# Shaping a minibinder against GM23030

A methionine sits in a loop of the fruit fly protein GM23030, where an acidic stretch meets a largely nonpolar helical surface. Our binder, 69 residues long, lays its first helix against this methionine, while its second helix and opening loop cover the adjoining surface. Every structure and binding effect described here is a computational prediction, not a measurement.

Target sequence: MMQSNRMTTTLKMTNLLLAVACAAVLMGSATADEEEVSMTVDEVVELIEPFGEGCTPKPEREHIVEMVLNKEDAKHESKCFRHCMLEQFELMPEGQLQYNEDKTVDMINMMFPDREDDGRRIIKTCNEQLKAEQDKCEAAHGIAMCMLREMRSSGFKIPEVKE

Starting binder: PNFPFPGFTPRDIVYIAKRILKLHRKYGISVHQVVEAYVEAGEEYTDPEEVYRRALEILSEKYPPVEGQ

Folding the sequences together gives this model.
Amino acid sequence: MMQSNRMTTTLKMTNLLLAVACAAVLMGSATADEEEVSMTVDEVVELIEPFGEGCTPKPEREHIVEMVLNKEDAKHESKCFRHCMLEQFELMPEGQLQYNEDKTVDMINMMFPDREDDGRRIIKTCNEQLKAEQDKCEAAHGIAMCMLREMRSSGFKIPEVKE
Amino acid sequence: PNFPFPGFTPRDIVYIAKRILKLHRKYGISVHQVVEAYVEAGEEYTDPEEVYRRALEILSEKYPPVEGQ
Repeated sequence: MMQSNRMTTTLKMTNLLLAVACAAVLMGSATADEEEVSMTVDEVVELIEPFGEGCTPKPEREHIVEMVLNKEDAKHESKCFRHCMLEQFELMPEGQLQYNEDKTVDMINMMFPDREDDGRRIIKTCNEQLKAEQDKCEAAHGIAMCMLREMRSSGFKIPEVKE
Repeated sequence: PNFPFPGFTPRDIVYIAKRILKLHRKYGISVHQVVEAYVEAGEEYTDPEEVYRRALEILSEKYPPVEGQ
């Protein structure tokens, strides 16, 4: 049992990085009422920039910013960076054109713990909506934009990202 | 136990994110190296402040701080 905790150090590191990335993207400005807790776009970019080092195409800073801001009309390189990050966190496993439902729900539950049923419905809806997409970068982006729209219309408190 | 530590809230995750960034800058090391120290500290402690203090000890033993901050 102690071995399984030690053997899961890589899993804990992956989960911590995922939680930090999620907080950076989704909650950086959610705490405007408590100024000490918010993150700026520049802080978020610096935190997630290293995940672009192994990506093809390698993202420029402007592409990372577009992903952080969830720009609907983002450049192709920004969409590819999103895909590259999702692959690294196994949210969109290699060779897949859809988000993994269980892992995506786990991510949503991390930030919105009382919304599991809504989160699962939303990822199912968005995977289905983009099922015809054959470009992994476009799929990663399109499903993300669908999820953000569905989450907002379902009452999830997704903060406005400024800058 | 749940990710990343028992009893963590979404607010605690933001605090950790900001601390990771601060330590990344302070020691001039990768975000992954800072996270390794946090994971190690999390094996010993569950309170976020004790985890941070322990992570800082681990990093201070391994890496000298970078000049300029």

Each design is built on and compared with the reference, meaning the best design so far.

## Design 1: Ile13Tyr

Ile13, in the binder's first helix, rests on target Ala19 and Ala23. Ile13Tyr leaves the predicted hold on the target tighter, and this design becomes the reference. The tyrosine keeps target Ala19 and trades Ala23 for Leu16, Val20 and Met110, so its broad ring probably covers this nonpolar patch more fully.

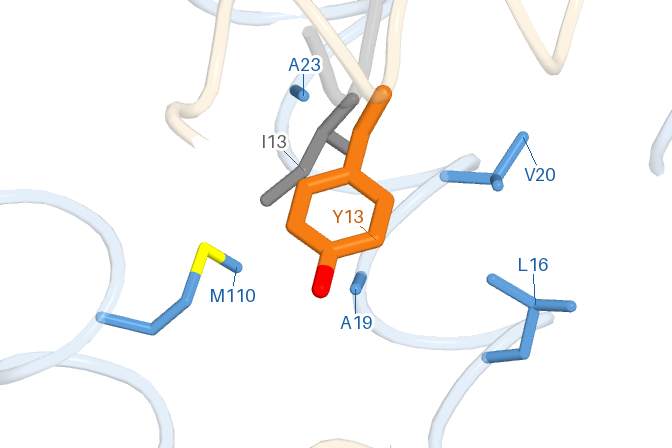
Ile13Tyr, with the old side chain gray, the new one orange, and target Leu16, Ala19, Val20, Ala23 and Met110 blue. Only one of the repeated predictions is pictured each time, with dashes for its possible hydrogen bonds; the text follows the consensus of the predictions, so the two can differ.

## Design 2: Tyr13Thr

Threonine replaces the ring that spans target Leu16, Ala19, Val20 and Met110. In terms of predicted binding, Tyr13Thr is a step backward. Threonine reaches only target Ala19 and Ala23, as isoleucine does, suggesting that a short, branched side chain leaves too much uncovered.

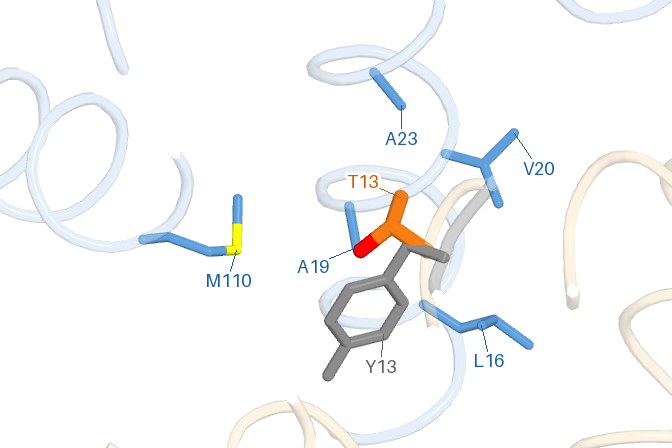
Tyr13Thr beside target Leu16, Ala19, Val20, Ala23 and Met110.

## Design 3: Lys18Ala

Binder Lys18, in the first helix, touches target Glu36 and Met39, hydrogen-bonds to the backbone of target Ser38 and forms a salt bridge with target Glu43. The computed effect of Lys18Ala on binding is strongly unfavorable. The variant cannot be placed reliably on the target, but alanine presumably lacks both the reach and the charged tip that these interactions need.

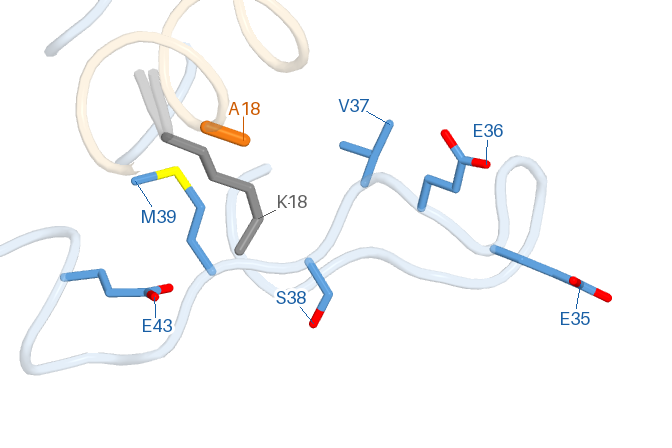
The Lys18Ala site with target Glu36, Ser38, Met39 and Glu43.

## Design 4: Arg11Ile/Glu36Ile

Binder Arg11, in the first helix, pairs with target Glu34 and lies against Val37; binder Glu36, in the second, touches target Met13. The verdict on Arg11Ile/Glu36Ile is reduced predicted binding. The isoleucines preserve the nonpolar contacts, but the salt bridge to target Glu34 disappears, as do polar links from binder His24 to target Glu46 and binder Glu43 to target Lys12. These losses may add up, though neither change can be blamed alone.

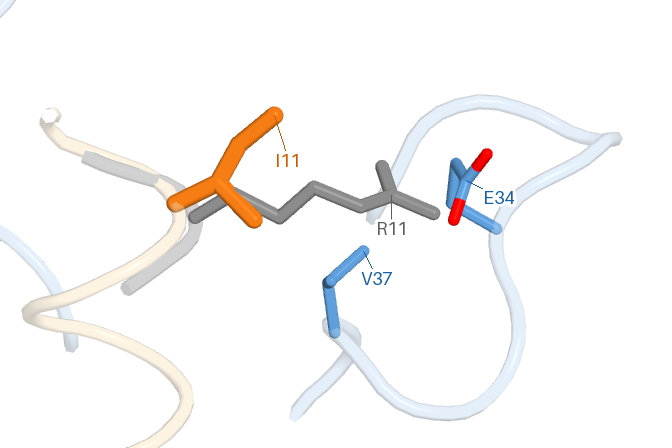
Arg11Ile with target Glu34 and Val37.

## Design 5: Pro4Phe/His32Glu

Pro4, in the binder's opening loop, contacts target Lys12, Asn15 and Leu16, while His32, in its second helix, meets target Met13. With Pro4Phe/His32Glu, the modelled association is disfavored relative to the reference. The phenylalanine misses target Asn15, the glutamate only grazes target Met13 and Pro50, and binder Phe3 leaves target Ala19. Poorer packing at either site could be responsible.

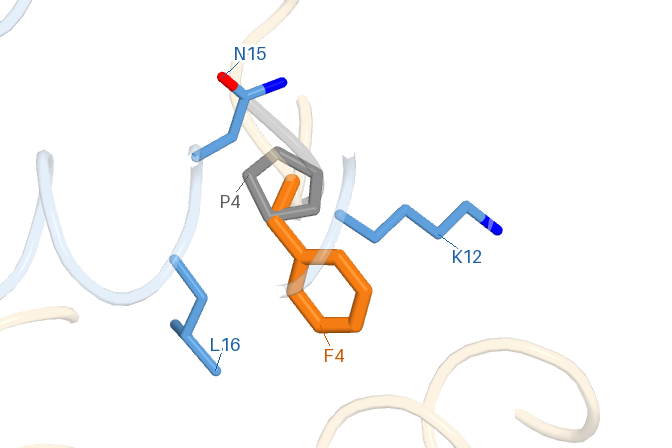
Pro4Phe with target Lys12, Asn15 and Leu16.

## Design 6: Phe3Val/Arg11Asn

Binder Phe3, in the opening loop, lies against target Asn15, Leu18, Ala19, Met107 and Met110; binder Arg11 engages target Glu34 and Val37. Predicted affinity for Phe3Val/Arg11Asn is about level, and the reference stays. Valine finds no lasting partner and asparagine merely brushes target Val37, while binder Pro4 gains target Met110. Apparently neither the ring nor the arginine's salt bridge is essential.

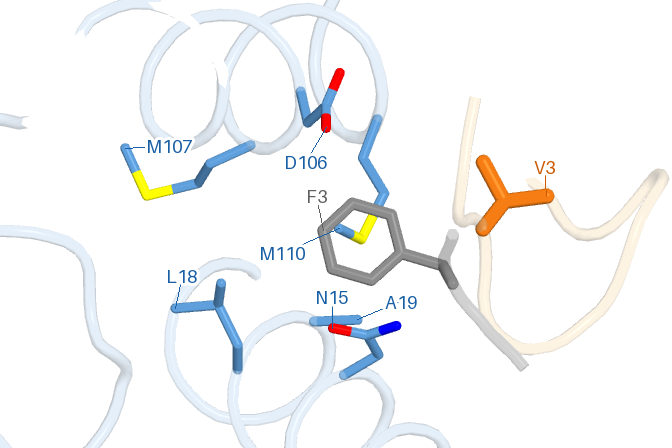
Phe3Val near target Asn15, Leu18, Ala19, Met107 and Met110.

## Design 7: Ala17Met

Ala17, in the binder's first helix, sets its methyl group against target Met39, the loop methionine. Ala17Met leaves the predicted hold far looser. No dependable bound arrangement emerges, so we can only infer that a long side chain lacks room here.

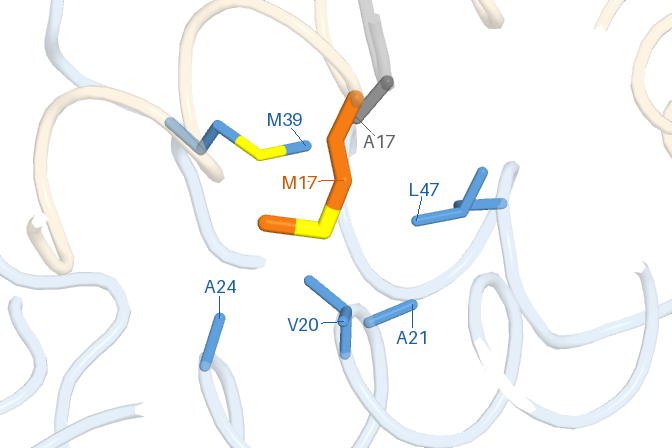
The Ala17Met site among target Val20, Ala24, Met39 and Leu47.

## Design 8: Phe3Glu/Val35Ala

Binder Phe3 covers the patch around target Ala19 and Met110, and Val35, in the binder's second helix, touches target Met13, Leu16 and Leu17. In terms of computed binding, Phe3Glu/Val35Ala is an improvement, and both changes join the reference. The glutamate makes no persistent contact, the alanine keeps target Met13 and Leu17, and binder His32 gains target Leu17. A smaller side chain may let the helix settle while the glutamate favors water, but the two contributions are not separated.

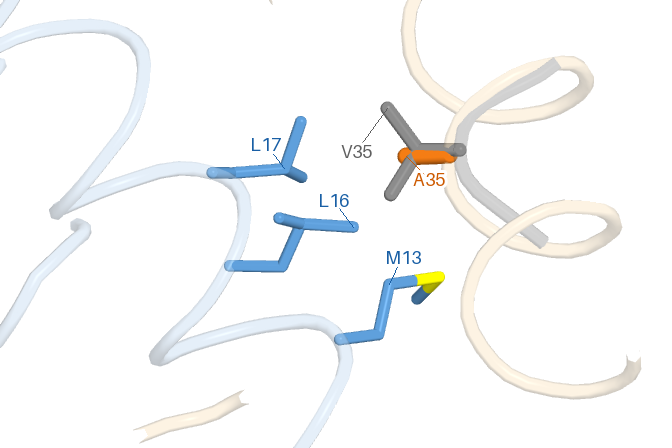
Val35Ala facing target Met13, Leu16 and Leu17.

## Design 9: Tyr13Met/Glu43Asn

Binder Tyr13 now covers target Leu16, Ala19 and Val20, while Glu43, in the binder's second helix, skims target Thr9. The predicted effect of Tyr13Met/Glu43Asn is strongly unfavorable. Methionine retains target Ala19 and Val20 but loses Leu16, and asparagine hydrogen-bonds to target Lys12. Loss of the rigid ring is a plausible cause, given Tyr13Thr, although removing a negative charge near that lysine may also matter.

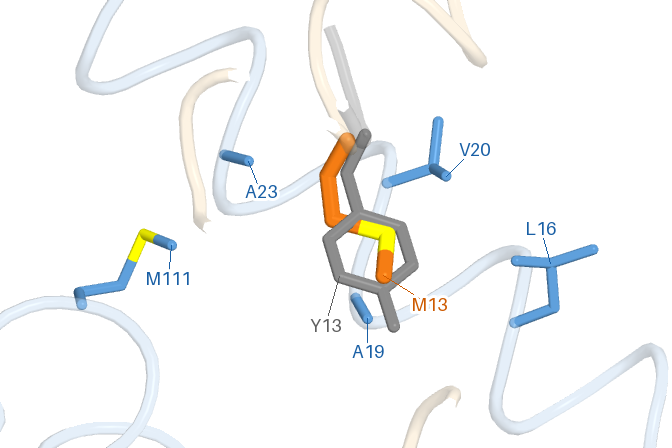
Tyr13Met with target Leu16, Ala19 and Val20.

## Design 10: Tyr15Leu/Val31Phe

Binder Tyr15, in the first helix, has only glancing contact with target Glu36 and Val37, as does binder Val31, in the second, with target Leu17, Leu47 and Pro50. With Tyr15Leu/Val31Phe, the predicted association is favored, and both changes carry forward. Leucine stays peripheral, whereas phenylalanine sits against target Leu47 and Pro50; binder Val14 also gains target Met27 and Gly28. The ring probably fills a nonpolar gap, though it is not tested alone.

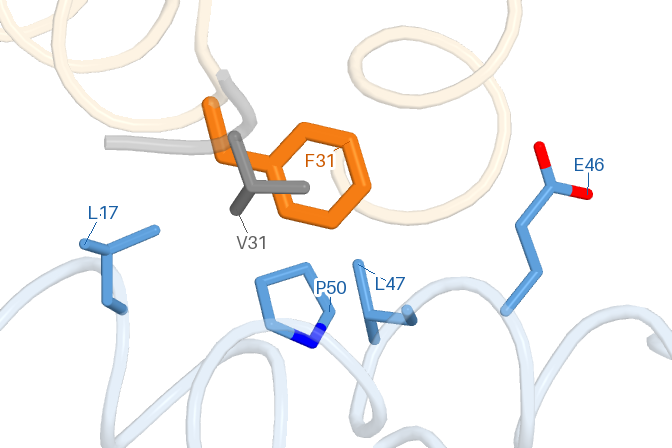
Val31Phe with target Leu17, Glu46, Leu47 and Pro50.

## Design 11: Ala17Ile

Isoleucine replaces the binder alanine that faces target Met39. The verdict on Ala17Ile is sharply reduced predicted binding, with no trustworthy model of the complex. As with methionine, crowding is the likely reason, and branching near the backbone leaves isoleucine few ways to escape it.

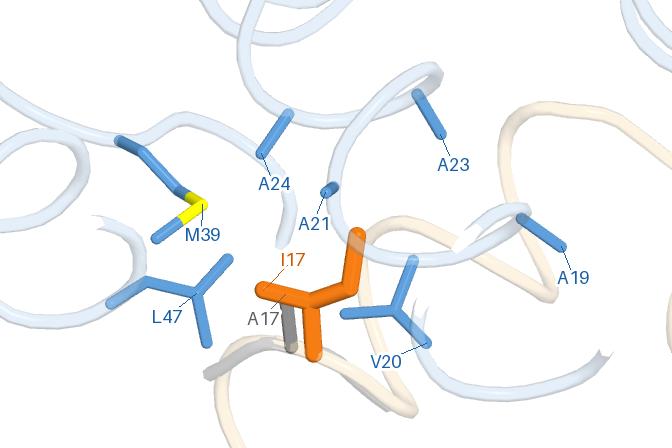
Ala17Ile laid onto the reference pose, near target Val20, Ala24, Met39 and Leu47.

## Design 12: Pro10Ile

Pro10, early in the binder's first helix, contacts target Met27 and Met111. Predicted affinity goes down with Pro10Ile. Yet isoleucine touches target Ala23, Leu26, Met111 and Phe112, and its backbone hydrogen-bonds to that of Met111. Elsewhere, binder Val14, Lys18 and Glu43 lose target Gly28, Glu36 and Lys12, respectively. Local gains may come at a distant cost, but the contacts do not clearly explain the result.

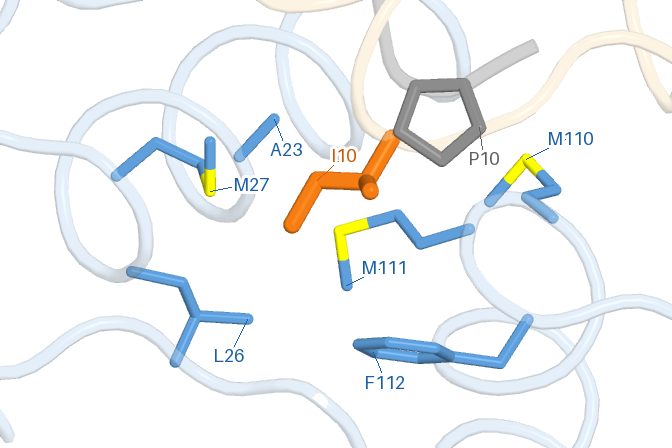
Pro10Ile among target Ala23, Leu26, Met27, Met111 and Phe112.

## Design 13: Tyr13Ser/Val39Asp

Binder Tyr13 lies on target Leu16, Ala19 and Val20, and Val39, in the binder's second helix, on target Lys12 and Met13. Tyr13Ser/Val39Asp leaves the computed hold far looser. The binder's placement is uncertain. Both changes put small polar groups where mostly nonpolar surfaces meet, so either could contribute.

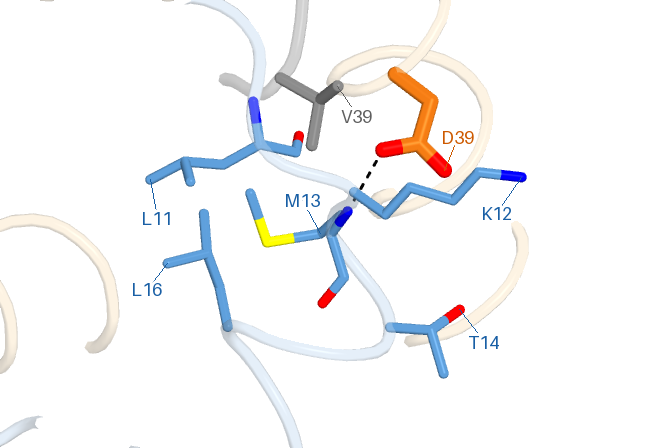
The Val39Asp site with target Lys12, Met13 and Leu16.

## Design 14: Lys18Phe

In this reference, binder Lys18 runs along target Glu36 and Met39 and hydrogen-bonds to the backbone of target Ser38. In terms of predicted binding, Lys18Phe is a large step backward, and no reliable complex results. Phenylalanine offers bulk but, like alanine, no charge or side-chain hydrogen bond, suggesting that this acidic region needs the amino group.

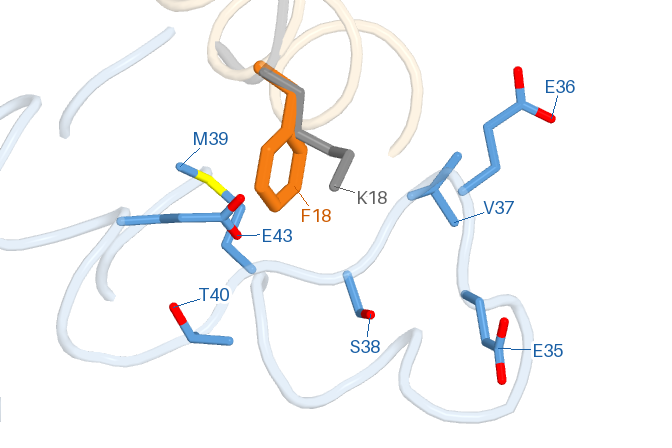
Lys18Phe laid onto the reference pose, beside target Glu36, Ser38, Met39 and Glu43.

## Design 15: His32Glu

Binder His32 now rests against target Leu17. The computed effect of His32Glu is roughly neutral, and the reference keeps histidine. Glutamate touches target Met13 instead, and binder Lys18 regains its salt bridge to target Glu43. This tolerance points toward Pro4Phe as the liability in Design 5, although the surrounding sequence differs.

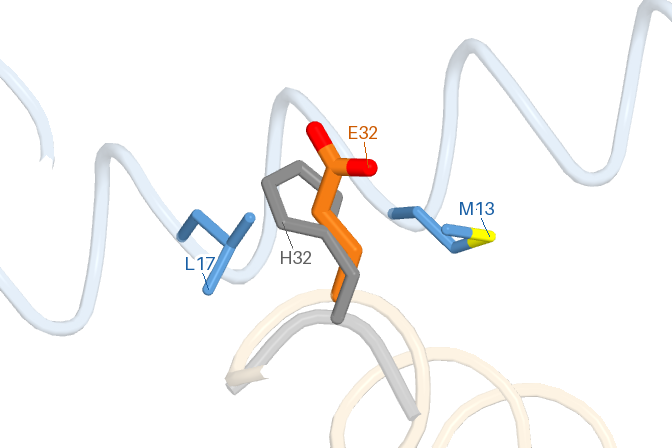
His32Glu with target Met13 and Leu17.

## Design 16: Ala17Leu

Leucine takes the place of binder Ala17, opposite target Met39. The verdict on Ala17Leu is greatly reduced predicted binding. The binder shifts: leucine lands on target Val20, Ala23 and Ala24, binder Leu21 takes over target Met39, and binder Tyr13 loses target Val20. Together with the methionine and isoleucine variants, this suggests that extra bulk pushes the helix out of its seat.

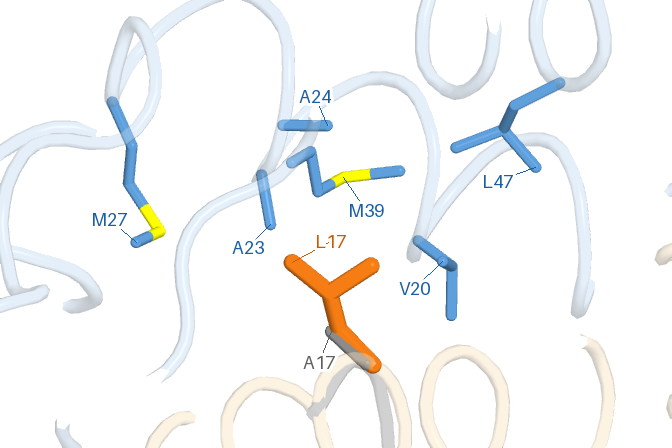
Ala17Leu, with the old binder laid onto the new pose, near target Val20, Ala23, Ala24 and Met39.

## Design 17: Pro1Ser

Pro1, at the binder's amino terminus, has no stable contact with the target. Predicted affinity goes up with Pro1Ser, which joins the reference. Serine also lacks a steady partner, but the backbone of binder Asn2 gains a hydrogen bond to target Asn15. A more flexible terminus may help its neighbor get into position.

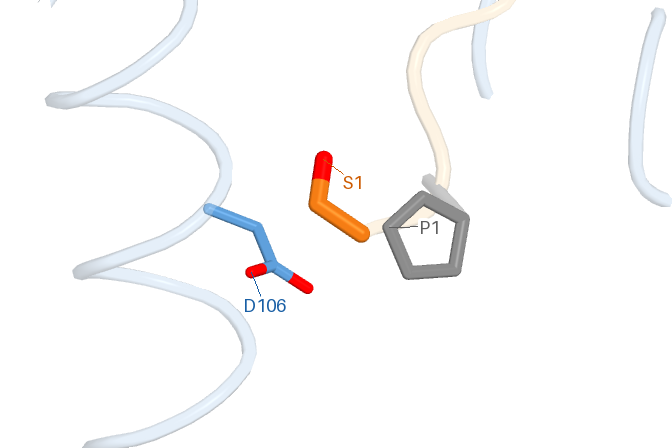
Pro1Ser with target Asp106.

## What this target wants from a binder

The best design overall is Design 17, carrying Pro1Ser/Phe3Glu/Ile13Tyr/Tyr15Leu/Val31Phe/Val35Ala. Its predicted binding is far better than the starting binder's, and its interface is modelled with confidence.

Final binder: SNEPFPGFTPRDYVLIAKRILKLHRKYGISFHQVAEAYVEAGEEYTDPEEVYRRALEILSEKYPPVEGQ

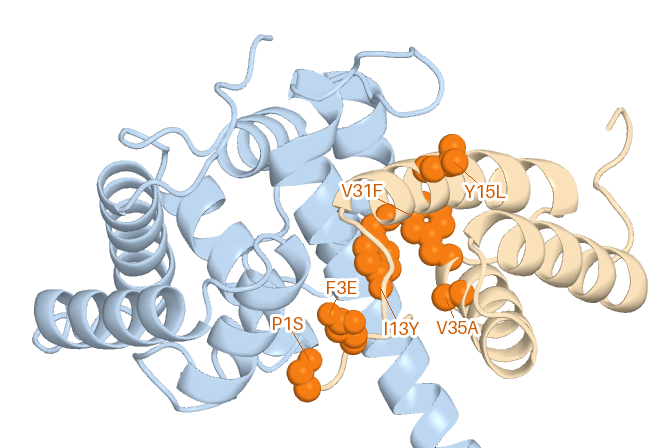
The final complex, with the target pale blue, the binder pale orange and side chains that differ from the start as orange spheres.

The predictions favor an interface carried by binder positions 13, 17 and 18 in the first helix. Position 13 does best with tyrosine, spread over target Leu16, Ala19 and Val20. Position 17 calls for a small residue, alanine, against target Met39. Position 18 favors lysine, whose long chain and positive tip reach the backbone of target Ser38 and the charge of target Glu43.

On the binder's second helix, the favored combination has an aromatic ring at 31 against target Leu47 and Pro50, alanine at 35 against target Leu17, and valine at 39 beside target Lys12 and Met13, although all this evidence comes from paired changes. Binder positions 3 and 32 appear more forgiving, and serine is preferred to proline at position 1.

The predictions argue against enlarging binder position 17, giving up the ring at 13 or the lysine at 18, and putting bulky nonpolar residues in place of the proline at 10 or, less certainly, at 4. Added contact at one position is worth having only if the interface as a whole benefits.